# Substitutions in an antibody Fv against a bacterial Trm112 family protein

Target, a bacterial Trm112 family protein: MSGLNPELLEILVCPDTRRSLKLADASLVERVNQFIRSGKVTNRGGQKVTEPVDGGLTPEGSGPQLFYPIREEIPVLLVEEGISLESLKD

Starting Fv: VH: EVKLVESGGGLVQPGGSLKLSCAASGINFKDDSMSWVRQTPEKRLEWVAYISQGSSSKYYPDTVKGRFTISRDNAKNSLYLQMSSLRSEDTAMYYCARLYYDKILPGFMDVWGAGTTVTVSS VL: DIQMTQSPSSLSASLGGKVTITCKASQDVKKRLAWYQHKPGKGPRLLIQYAKFLQPDIPSRFTGSGSGRDYSFSISNLEPEDIAIYYCLQDGVISTFGGGTQLEIK

In silico complex, binder last:
């Protein structure tokens, strides 16, 4: 298990958009980590993201594509820690 | 000792405009989401606007969408509701509310002001 | 959007008694449900969040339960200060209150 309690996942929402969150699949996590390792990720708080993540949470449904890191089985659900997936470009 | 104080209510004719203000103290305002909620004369509570910490998300129910605009000035610890094209059914007590957030579990509106009255009447 | 049906719309009960208020959602709200108390001249007061968790300084005689679409709120050992209107709230992108329950103490 990714370490997140399924009951907790059921109630998690995006701190910005308030849409329900789901676990990012492994391919998305690896894509985000590839950008992190390339030094190409700045979070919404303006901080460069330099540490790979263990997983992530993304909002369900349509709307802004956001990614909230999970590190050491703890989600980081702060607006400033979110990563805009739309901003990840070569 | 979180405190929210609404102001700017009053009597206005249909089709008119008002701007409500909410002054916050005792919190780190820039870190909190905010909402406006109104209580109608029939004692129904209706959510009317939401704004995220940095104003990147704003939501409205269909009943006020296009007529109400929520905004905030984090440097002044202030929240606003610009209301236009007012109708008699907008008559209500208007409250601002803070949504507490503990970094993992999203919070509900846990701190509210005492409200400001808006009356839309000819 | 989600509709919240709150029952009953009014209650009258004796001091020391117990009352129960229910809210039914039109769809699963995943325990994103709160209960509020509202008295004249003040803003609403958050009592319970996530269906069952009391806020600090709220007496344990207030209880909440439920899941999915069906939620209940109870006040035991009723006191005069419990006279108020009570509301459930489903919270999300669109937030929806129940219609309210006026509690009187006779």
């Amino acid at each position: 298990m990714s370490g997140l309690n399924p009951e907790l996942l059921e109630i998690l929402v995006c701190p910005d958009t308030r849409r329900s969150l789901k676990l990012a699949d492994a391919s998305l996590v690896e894509r985000v980590n590839q950008f992190i390792r390339s030094g190409k990720v700045t979070n919404r708080g303006g901080q460069k993201v330099t540490e790979p993540v263990d997983g992530g949470l993304t909002p369900e449904g349509s709307g802004p594509q956001l990614f909230y890191p999970i590190r050491e089985e703890i989600p980081v659900l702060l607006v400033e820690e979110g990563i805009s997936l739309e901003s990840l470009k070569d | 000792e979180v405190k929210l104080v609404e102001s700017g209510g009053g009597l206005v004719q249909p089709g008119g405009s008002l701007k409500l203000s909410c002054a916050a103290s005792g919190i780190n305002f820039k870190d909190d989401s905010m909402s406006w909620v109104r209580q109608t004369p029939e004692k129904r509570l209706e959510w009317v606007a939401y704004i995220s910490q940095g104003s990147s998300s704003k939501y409205y129910p269909d009943t006020v969408k296009g007529r109400f605009t929520i905004s905030r000035d984090n440097a002044k610890n202030s929240l606003y509701l610009q209301m236009s094209s007012l109708r008699s059914e907008d008559t209500a007590m208007y409250y601002c509310a803070r949504l507490y957030y503990d970094k993992i579990l999203p919070g509900f509106m846990d701190v509210w002001g005492a409200g400001t009255t808006v009356t839309v009447s000819s | 959007d989600i509709q919240m049906t709150q029952s009953p719309s009014s209650l009258s009960a004796s001091l020391g008694g117990k009352v129960t208020i229910t809210c039914k959602a039109s769809q699963d709200v995943k325990k994103r449900l709160a209960w509020y108390q509202h008295k004249p001249g003040k803003g609403p007061r958050l009592l319970i969040q996530y269906a069952k968790f009391l806020q600090p300084d709220i007496p344990s005689r207030f209880t909440g339960s439920g899941s999915g679409r069906d939620y209940s709120f109870s006040i035991s050992n009723l006191e005069p200060e419990d006279i108020a209107i009570y509301y459930c709230l489903q919270d999300g992108v669109i937030s929806t209150f129940g219609g309210g329950t006026q509690l009187e103490i006779k």

The target site includes a helix around Leu8 and Ile11, a loop from Leu12 to Arg19, and a mostly hydrophobic stretch from Ile74 to Glu80. Antibody residues are marked heavy or light, and unmarked residues belong to the target. Numbering is sequential along each chain.

All structures and binding effects here are computed, and only experiments could confirm them. Each variant is built from and compared with the best design so far, called the parent sequence, which changes only where stated.

## 1. Heavy K103R + heavy P106V

The starting Fv has no reliably modelled binding position. What do these CDR-H3 substitutions do?

Prediction: The effect is positive, and this becomes the parent sequence. Heavy Arg103 rests against Leu78, and heavy Val106 against Val13 and Pro15. Removing proline may free the loop to fit this hydrophobic surface, though neither substitution is tested alone.

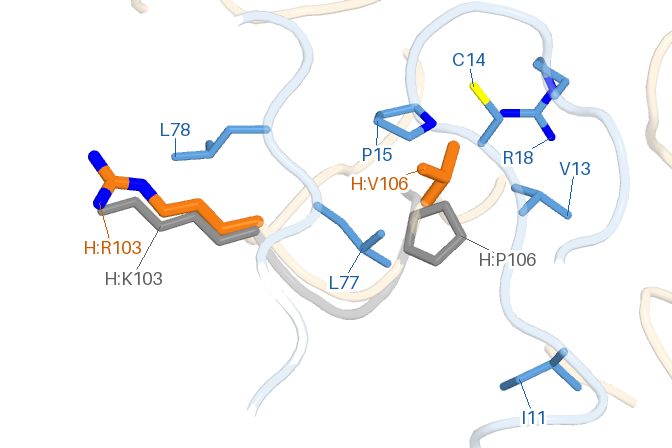
Heavy P106V and heavy K103R near Val13, Pro15 and Leu78, with old side chains gray, new ones orange and target residues blue. Throughout, dashed lines are the polar contacts of just the one model drawn; the text follows the consensus of the predictions, so the two can differ.

## 2. Heavy L105W + light K30Y

Heavy Leu105 sits against Leu8 and Ile11, and light Lys30 forms a salt bridge with Glu60. How do aromatic replacements fare?

Prediction: A large loss, with no dependable placement on the target. Tryptophan may be too bulky beside the helix, and tyrosine lacks the charge for a salt bridge.

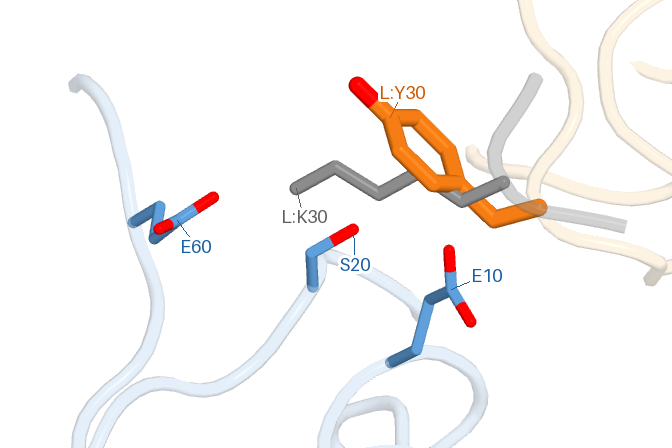
Light K30Y with Glu10, Ser20 and Glu60.

## 3. Heavy Y50L + heavy R103P

Heavy Tyr50 hydrogen-bonds to the Asp16 backbone and leans on Arg18, while heavy Arg103 contacts Leu78. What follows from leucine and proline?

Prediction: The effect is strongly negative, and the binding position becomes uncertain. Leucine lacks tyrosine's hydroxyl, and proline may distort CDR-H3.

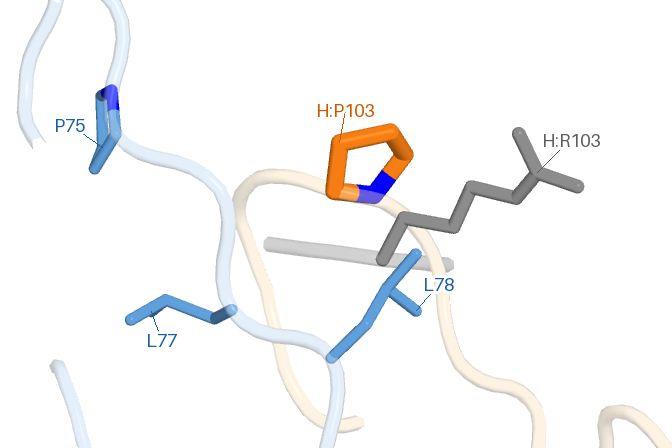
Heavy R103P with Pro75, Leu77 and Leu78.

## 4. Heavy Y59W + heavy Y101D

Heavy Tyr59 contacts Thr17 and hydrogen-bonds to its backbone. Heavy Tyr101 lies against Pro15 and Leu78 and bonds to the Leu77 backbone. What if both change?

Prediction: Essentially no change, so the parent sequence stays. Heavy Trp59 preserves the Thr17 interactions, while heavy Asp101 only grazes Pro15 and Leu77, suggesting that the ring there is dispensable.

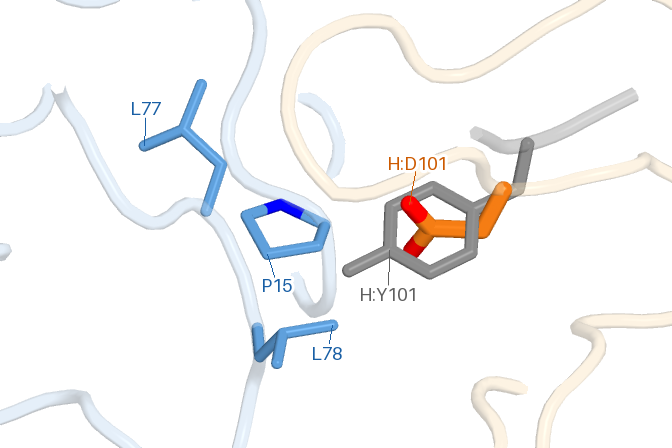
Heavy Y101D with Pro15, Leu77 and Leu78.

## 5. Heavy L99V + light V93L

Heavy Leu99 brushes Arg18, and light Val93 skims Thr17, Arg18 and Arg19. What comes of swapping their side chains?

Prediction: A loss. Light Leu93 settles against Arg18 and Arg19, but heavy Val99 has no lasting contact, perhaps being too short to reach.

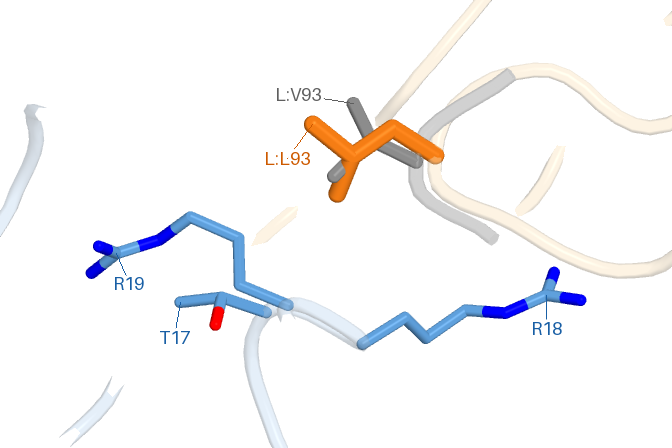
Light V93L with Thr17, Arg18 and Arg19.

## 6. Light D91Y + light G92A

Light Asp91 forms a salt bridge with Arg18, which light Gly92 lightly touches. What do tyrosine and alanine do here?

Prediction: A large loss results, without a reliable model of the complex. Removing the charge partner of Arg18 while adding bulk nearby is a plausible cause.

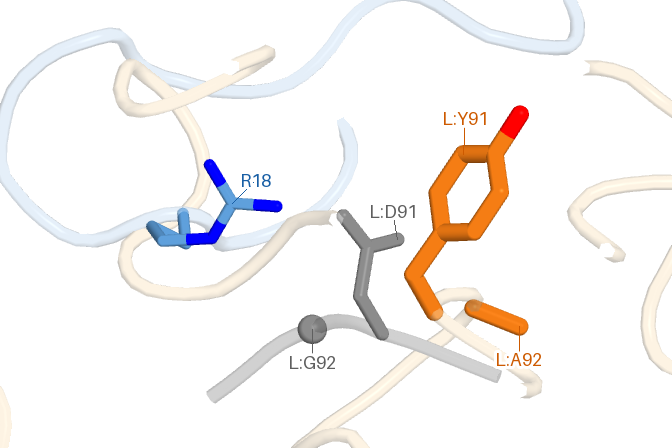
Light D91Y + light G92A near Arg18, overlaid on the parent sequence's pose.

## 7. Heavy I104E + light G92F

Heavy Ile104 grazes Leu12, Pro75 and Leu77, and light Gly92 grazes Arg18. How do a charge and a ring compare?

Prediction: The effect is strongly negative, leaving the Fv's placement unclear. Glutamate probably suits these hydrophobic surroundings poorly, and phenylalanine may crowd Arg18.

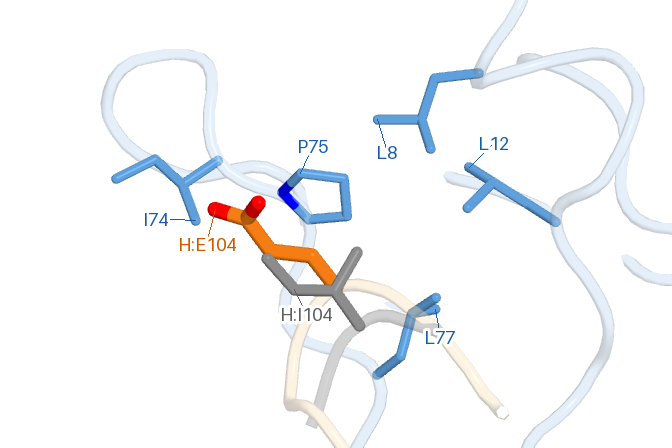
Heavy I104E with Leu12, Pro75 and Leu77.

## 8. Heavy D31K + heavy L99Y

Heavy Asp31 has no consistent target partner, and heavy Leu99 just reaches Arg18. What happens with lysine and tyrosine?

Prediction: A gain, and both enter the parent sequence. Heavy Lys31 forms a salt bridge with Glu80, and heavy Tyr99 lies against Arg18. Complementary charge and a ring's broad face could each contribute.

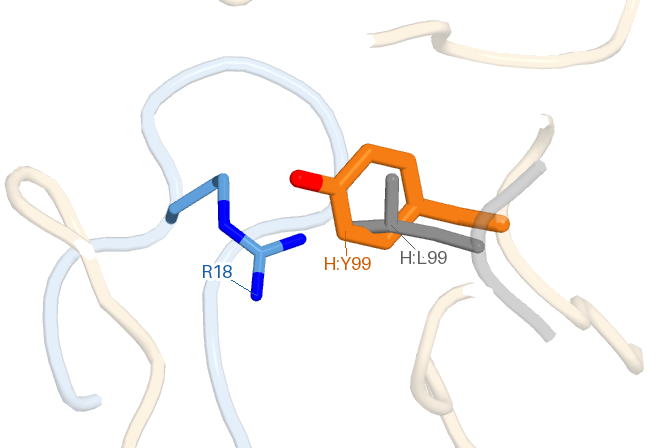
Heavy L99Y with Arg18.

## 9. Heavy Q53M + light G92R

Heavy Gln53 rests on Val79, and the light Gly92 backbone now hydrogen-bonds to Arg18. What is the effect of replacing them?

Prediction: It is negative. Heavy Met53 keeps the Val79 contact, but light Arg92 only brushes Ser20, and light Lys30 loses Glu60. Heavy Ile104 gains packing with Leu8 and the heavy Gly107 backbone bonds to Arg18, so the interface seems to shift, possibly through repulsion between the arginines.

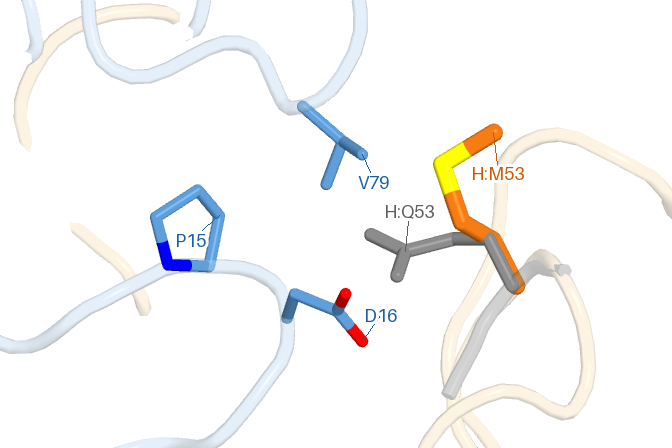
Heavy Q53M with Pro15, Asp16 and Val79.

## 10. Heavy Y99G + heavy R103G

Heavy Tyr99 contacts Arg18, and heavy Arg103 hydrogen-bonds with Leu77, backbone to backbone. What if both become glycine?

Prediction: The variant shows a loss. Heavy Gly99 falls out of contact, and heavy Gly103 merely skims Pro75, Leu77 and Leu78. Added flexibility may explain why even a backbone bond disappears.

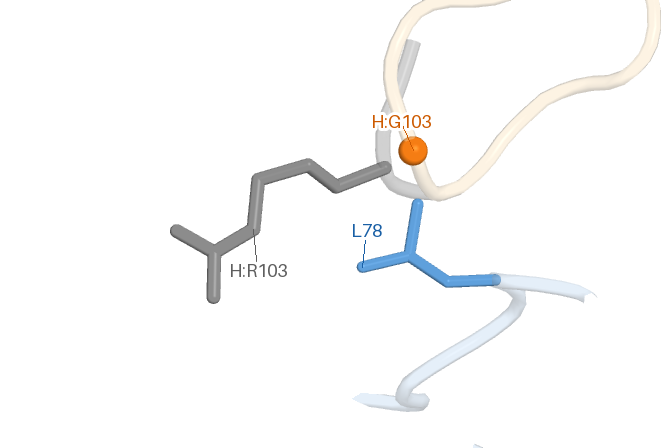
Heavy R103G with Leu78.

## 11. Light D91S + light G92D

Arg18 pairs with light Asp91 and bonds to the light Gly92 backbone. What does moving the acid one position along do?

Prediction: The effect is negative. Light Asp92 keeps the backbone bond, but light Ser91 offers Arg18 only a hydrogen bond, suggesting that the charge needs precise placement. Light Arg32 also moves away from Arg18 and trades its Ile11 backbone bond for one to Ser20.

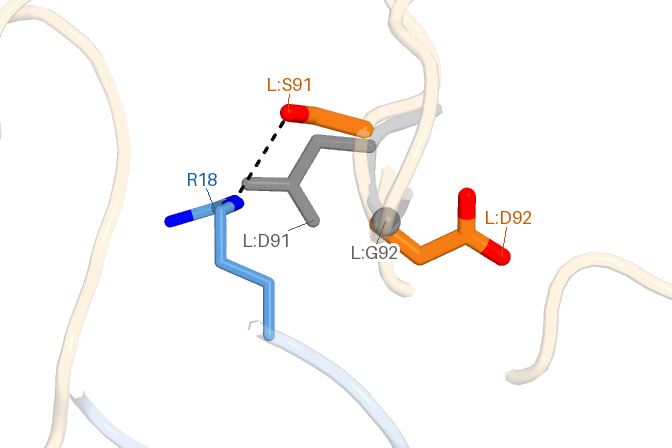
Light D91S + light G92D with Arg18.

## 12. Heavy R103K + heavy I104V

Heavy Arg103 bonds to the Leu77 backbone, and heavy Ile104 loosely touches a patch including Leu8, Ile74 and Pro75. How do lysine and valine fare?

Prediction: The effect is neutral, and neither is kept. Heavy Lys103 retains the backbone bond and heavy Val104 still grazes much of the patch, as their similar chemistry would suggest.

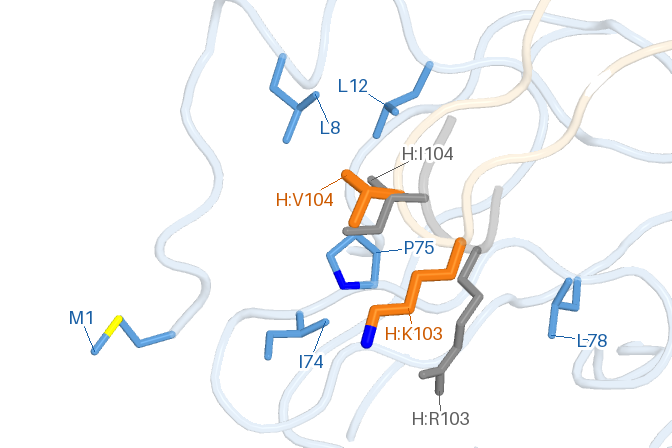
Heavy R103K + heavy I104V with Leu8, Ile74, Pro75 and Leu78.

## 13. Heavy Y101N + light F53T

Heavy Tyr101 lies against Leu77 and Leu78 and hydrogen-bonds to their backbones, while light Phe53 has no stable target contact. What do smaller polar residues do?

Prediction: They bring a large gain and join the parent sequence. Heavy Asn101 bonds to the Leu77 backbone, light Thr53 stays out of contact, and heavy Gln53 gains a hydrogen bond to Glu80. Asparagine may let neighbouring loops settle, but the contacts explain neither the gain's size nor each substitution's share.

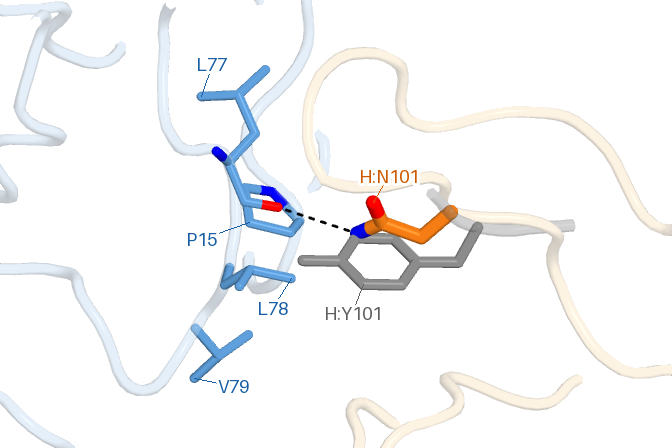
Heavy Y101N with Leu77, Leu78 and Val79.

## 14. Heavy N101I + light I94T

Heavy Asn101 bonds to the Leu77 backbone, and light Ile94 has no regular target partner. What follows when their polarity is switched?

Prediction: A loss. Heavy Ile101 only brushes Leu78, light Thr94 remains unengaged, and heavy Leu105 loses Leu8. A likely factor is that isoleucine's side chain cannot hydrogen-bond.

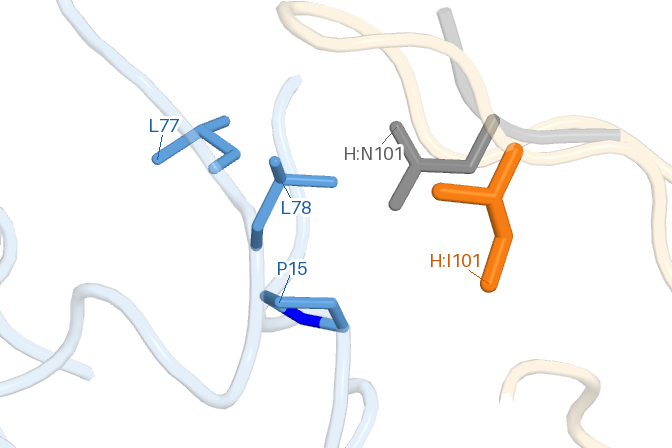
Heavy N101I with Pro15, Leu77 and Leu78.

## 15. Heavy Y50T + heavy R103W

Heavy Tyr50 engages the Asp16 backbone and Arg18, and heavy Arg103 engages Leu77 and Leu78. How do threonine and tryptophan compare?

Prediction: The effect is strongly negative. Heavy Trp103 preserves that position's contacts, but heavy Thr50 loses touch with the target and heavy Asn101 loses its Leu77 bond. The missing tyrosine is the likelier cause, though it is not isolated.

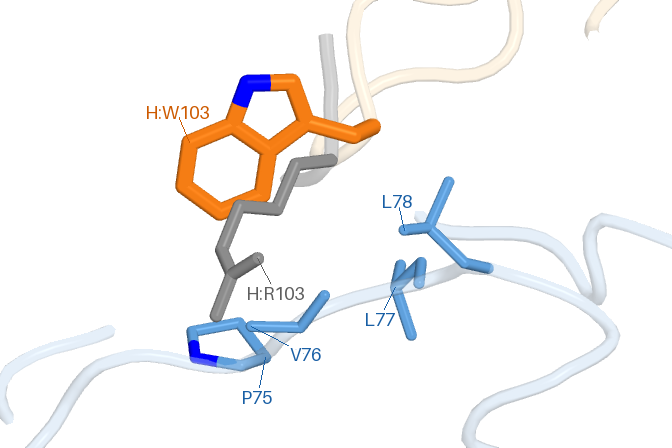
Heavy R103W with Pro75, Leu77 and Leu78.

## 16. Heavy S52N + heavy I104V

Heavy Ser52 nestles against Asp16 and hydrogen-bonds to it, while heavy Ile104 now presses on Ile74 and Pro75. What if one grows and the other shrinks?

Prediction: A large loss follows. Heavy Asn52 still bonds to Asp16 and heavy Val104 retains Pro75, but heavy Ser33 loses its Pro15 backbone bond and heavy Gln53 loses Val79 and Glu80. Since valine is tolerated in variant 12, albeit in another parent sequence, asparagine may be displacing nearby loops.

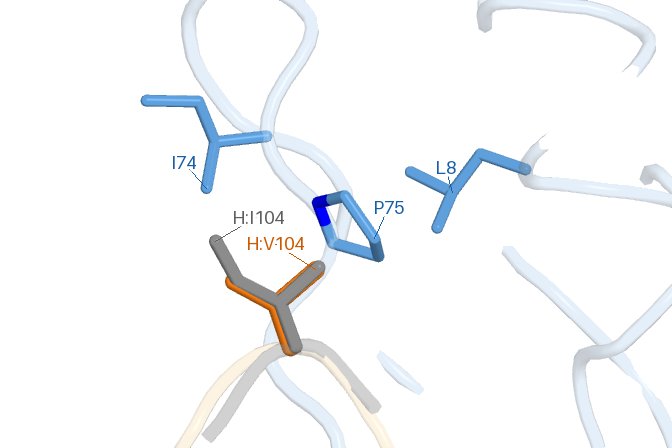
Heavy I104V with Leu8, Ile74 and Pro75.

## 17. Heavy S56G + light G92T

Heavy Ser56 hydrogen-bonds to Asp16 and Arg44, and the light Gly92 backbone to Arg18. What do these substitutions change?

Prediction: Their effect is negative. Heavy Gly56 only grazes Asp16, light Thr92 only grazes Arg18, and heavy Ser33 loses its Pro15 bond. The thinner hydrogen-bond network probably accounts for it.

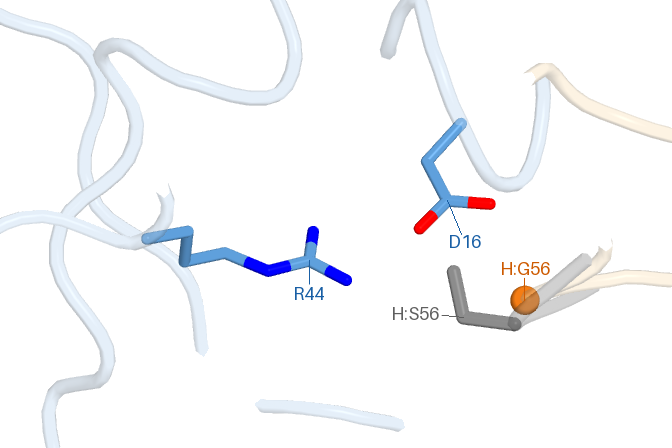
Heavy S56G with Asp16 and Arg44.

## What the predictions favor

Variant 13 is the best overall, a large predicted gain over the start: VH: EVKLVESGGGLVQPGGSLKLSCAASGINFKKDSMSWVRQTPEKRLEWVAYISQGSSSKYYPDTVKGRFTISRDNAKNSLYLQMSSLRSEDTAMYYCARYYNDRILVGFMDVWGAGTTVTVSS VL: DIQMTQSPSSLSASLGGKVTITCKASQDVKKRLAWYQHKPGKGPRLLIQYAKTLQPDIPSRFTGSGSGRDYSFSISNLEPEDIAIYYCLQDGVISTFGGGTQLEIK

It carries heavy D31K + L99Y + Y101N + K103R + P106V and light F53T.

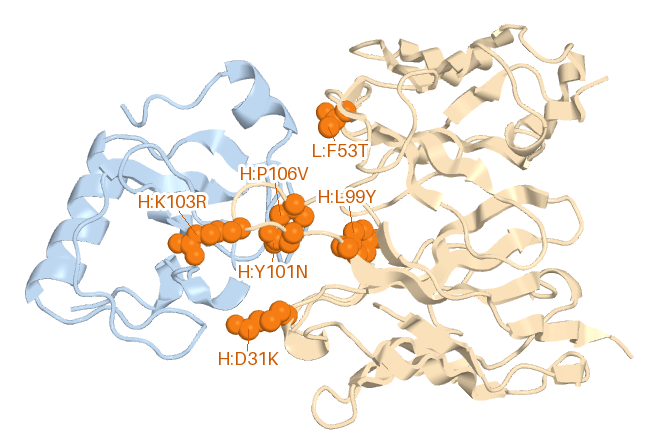
The final complex, with the target pale blue, the Fv pale orange and substituted side chains as orange spheres.

Around Asp16 and Arg18, the predictions favor precisely placed polar groups: serines at heavy 52 and 56, tyrosines at heavy 50 and 99, and aspartate at light 91 beside glycine at light 92. Near Glu80, they favor lysine at heavy 31 and glutamine at heavy 53.

The hydrophobic surface is met by aliphatic side chains at heavy 104 to 106, while a compact asparagine at heavy 101 and the backbone of heavy 103, with arginine or lysine, bond to Leu77.

Because substitutions come in pairs, individual blame remains an inference. Still, predicted losses accompany every replacement of heavy Tyr50, light Asp91 or light Gly92. They also argue against small residues at heavy 99, glycine or proline at heavy 103, an acid at heavy 104, and extra bulk at heavy 52 or 105.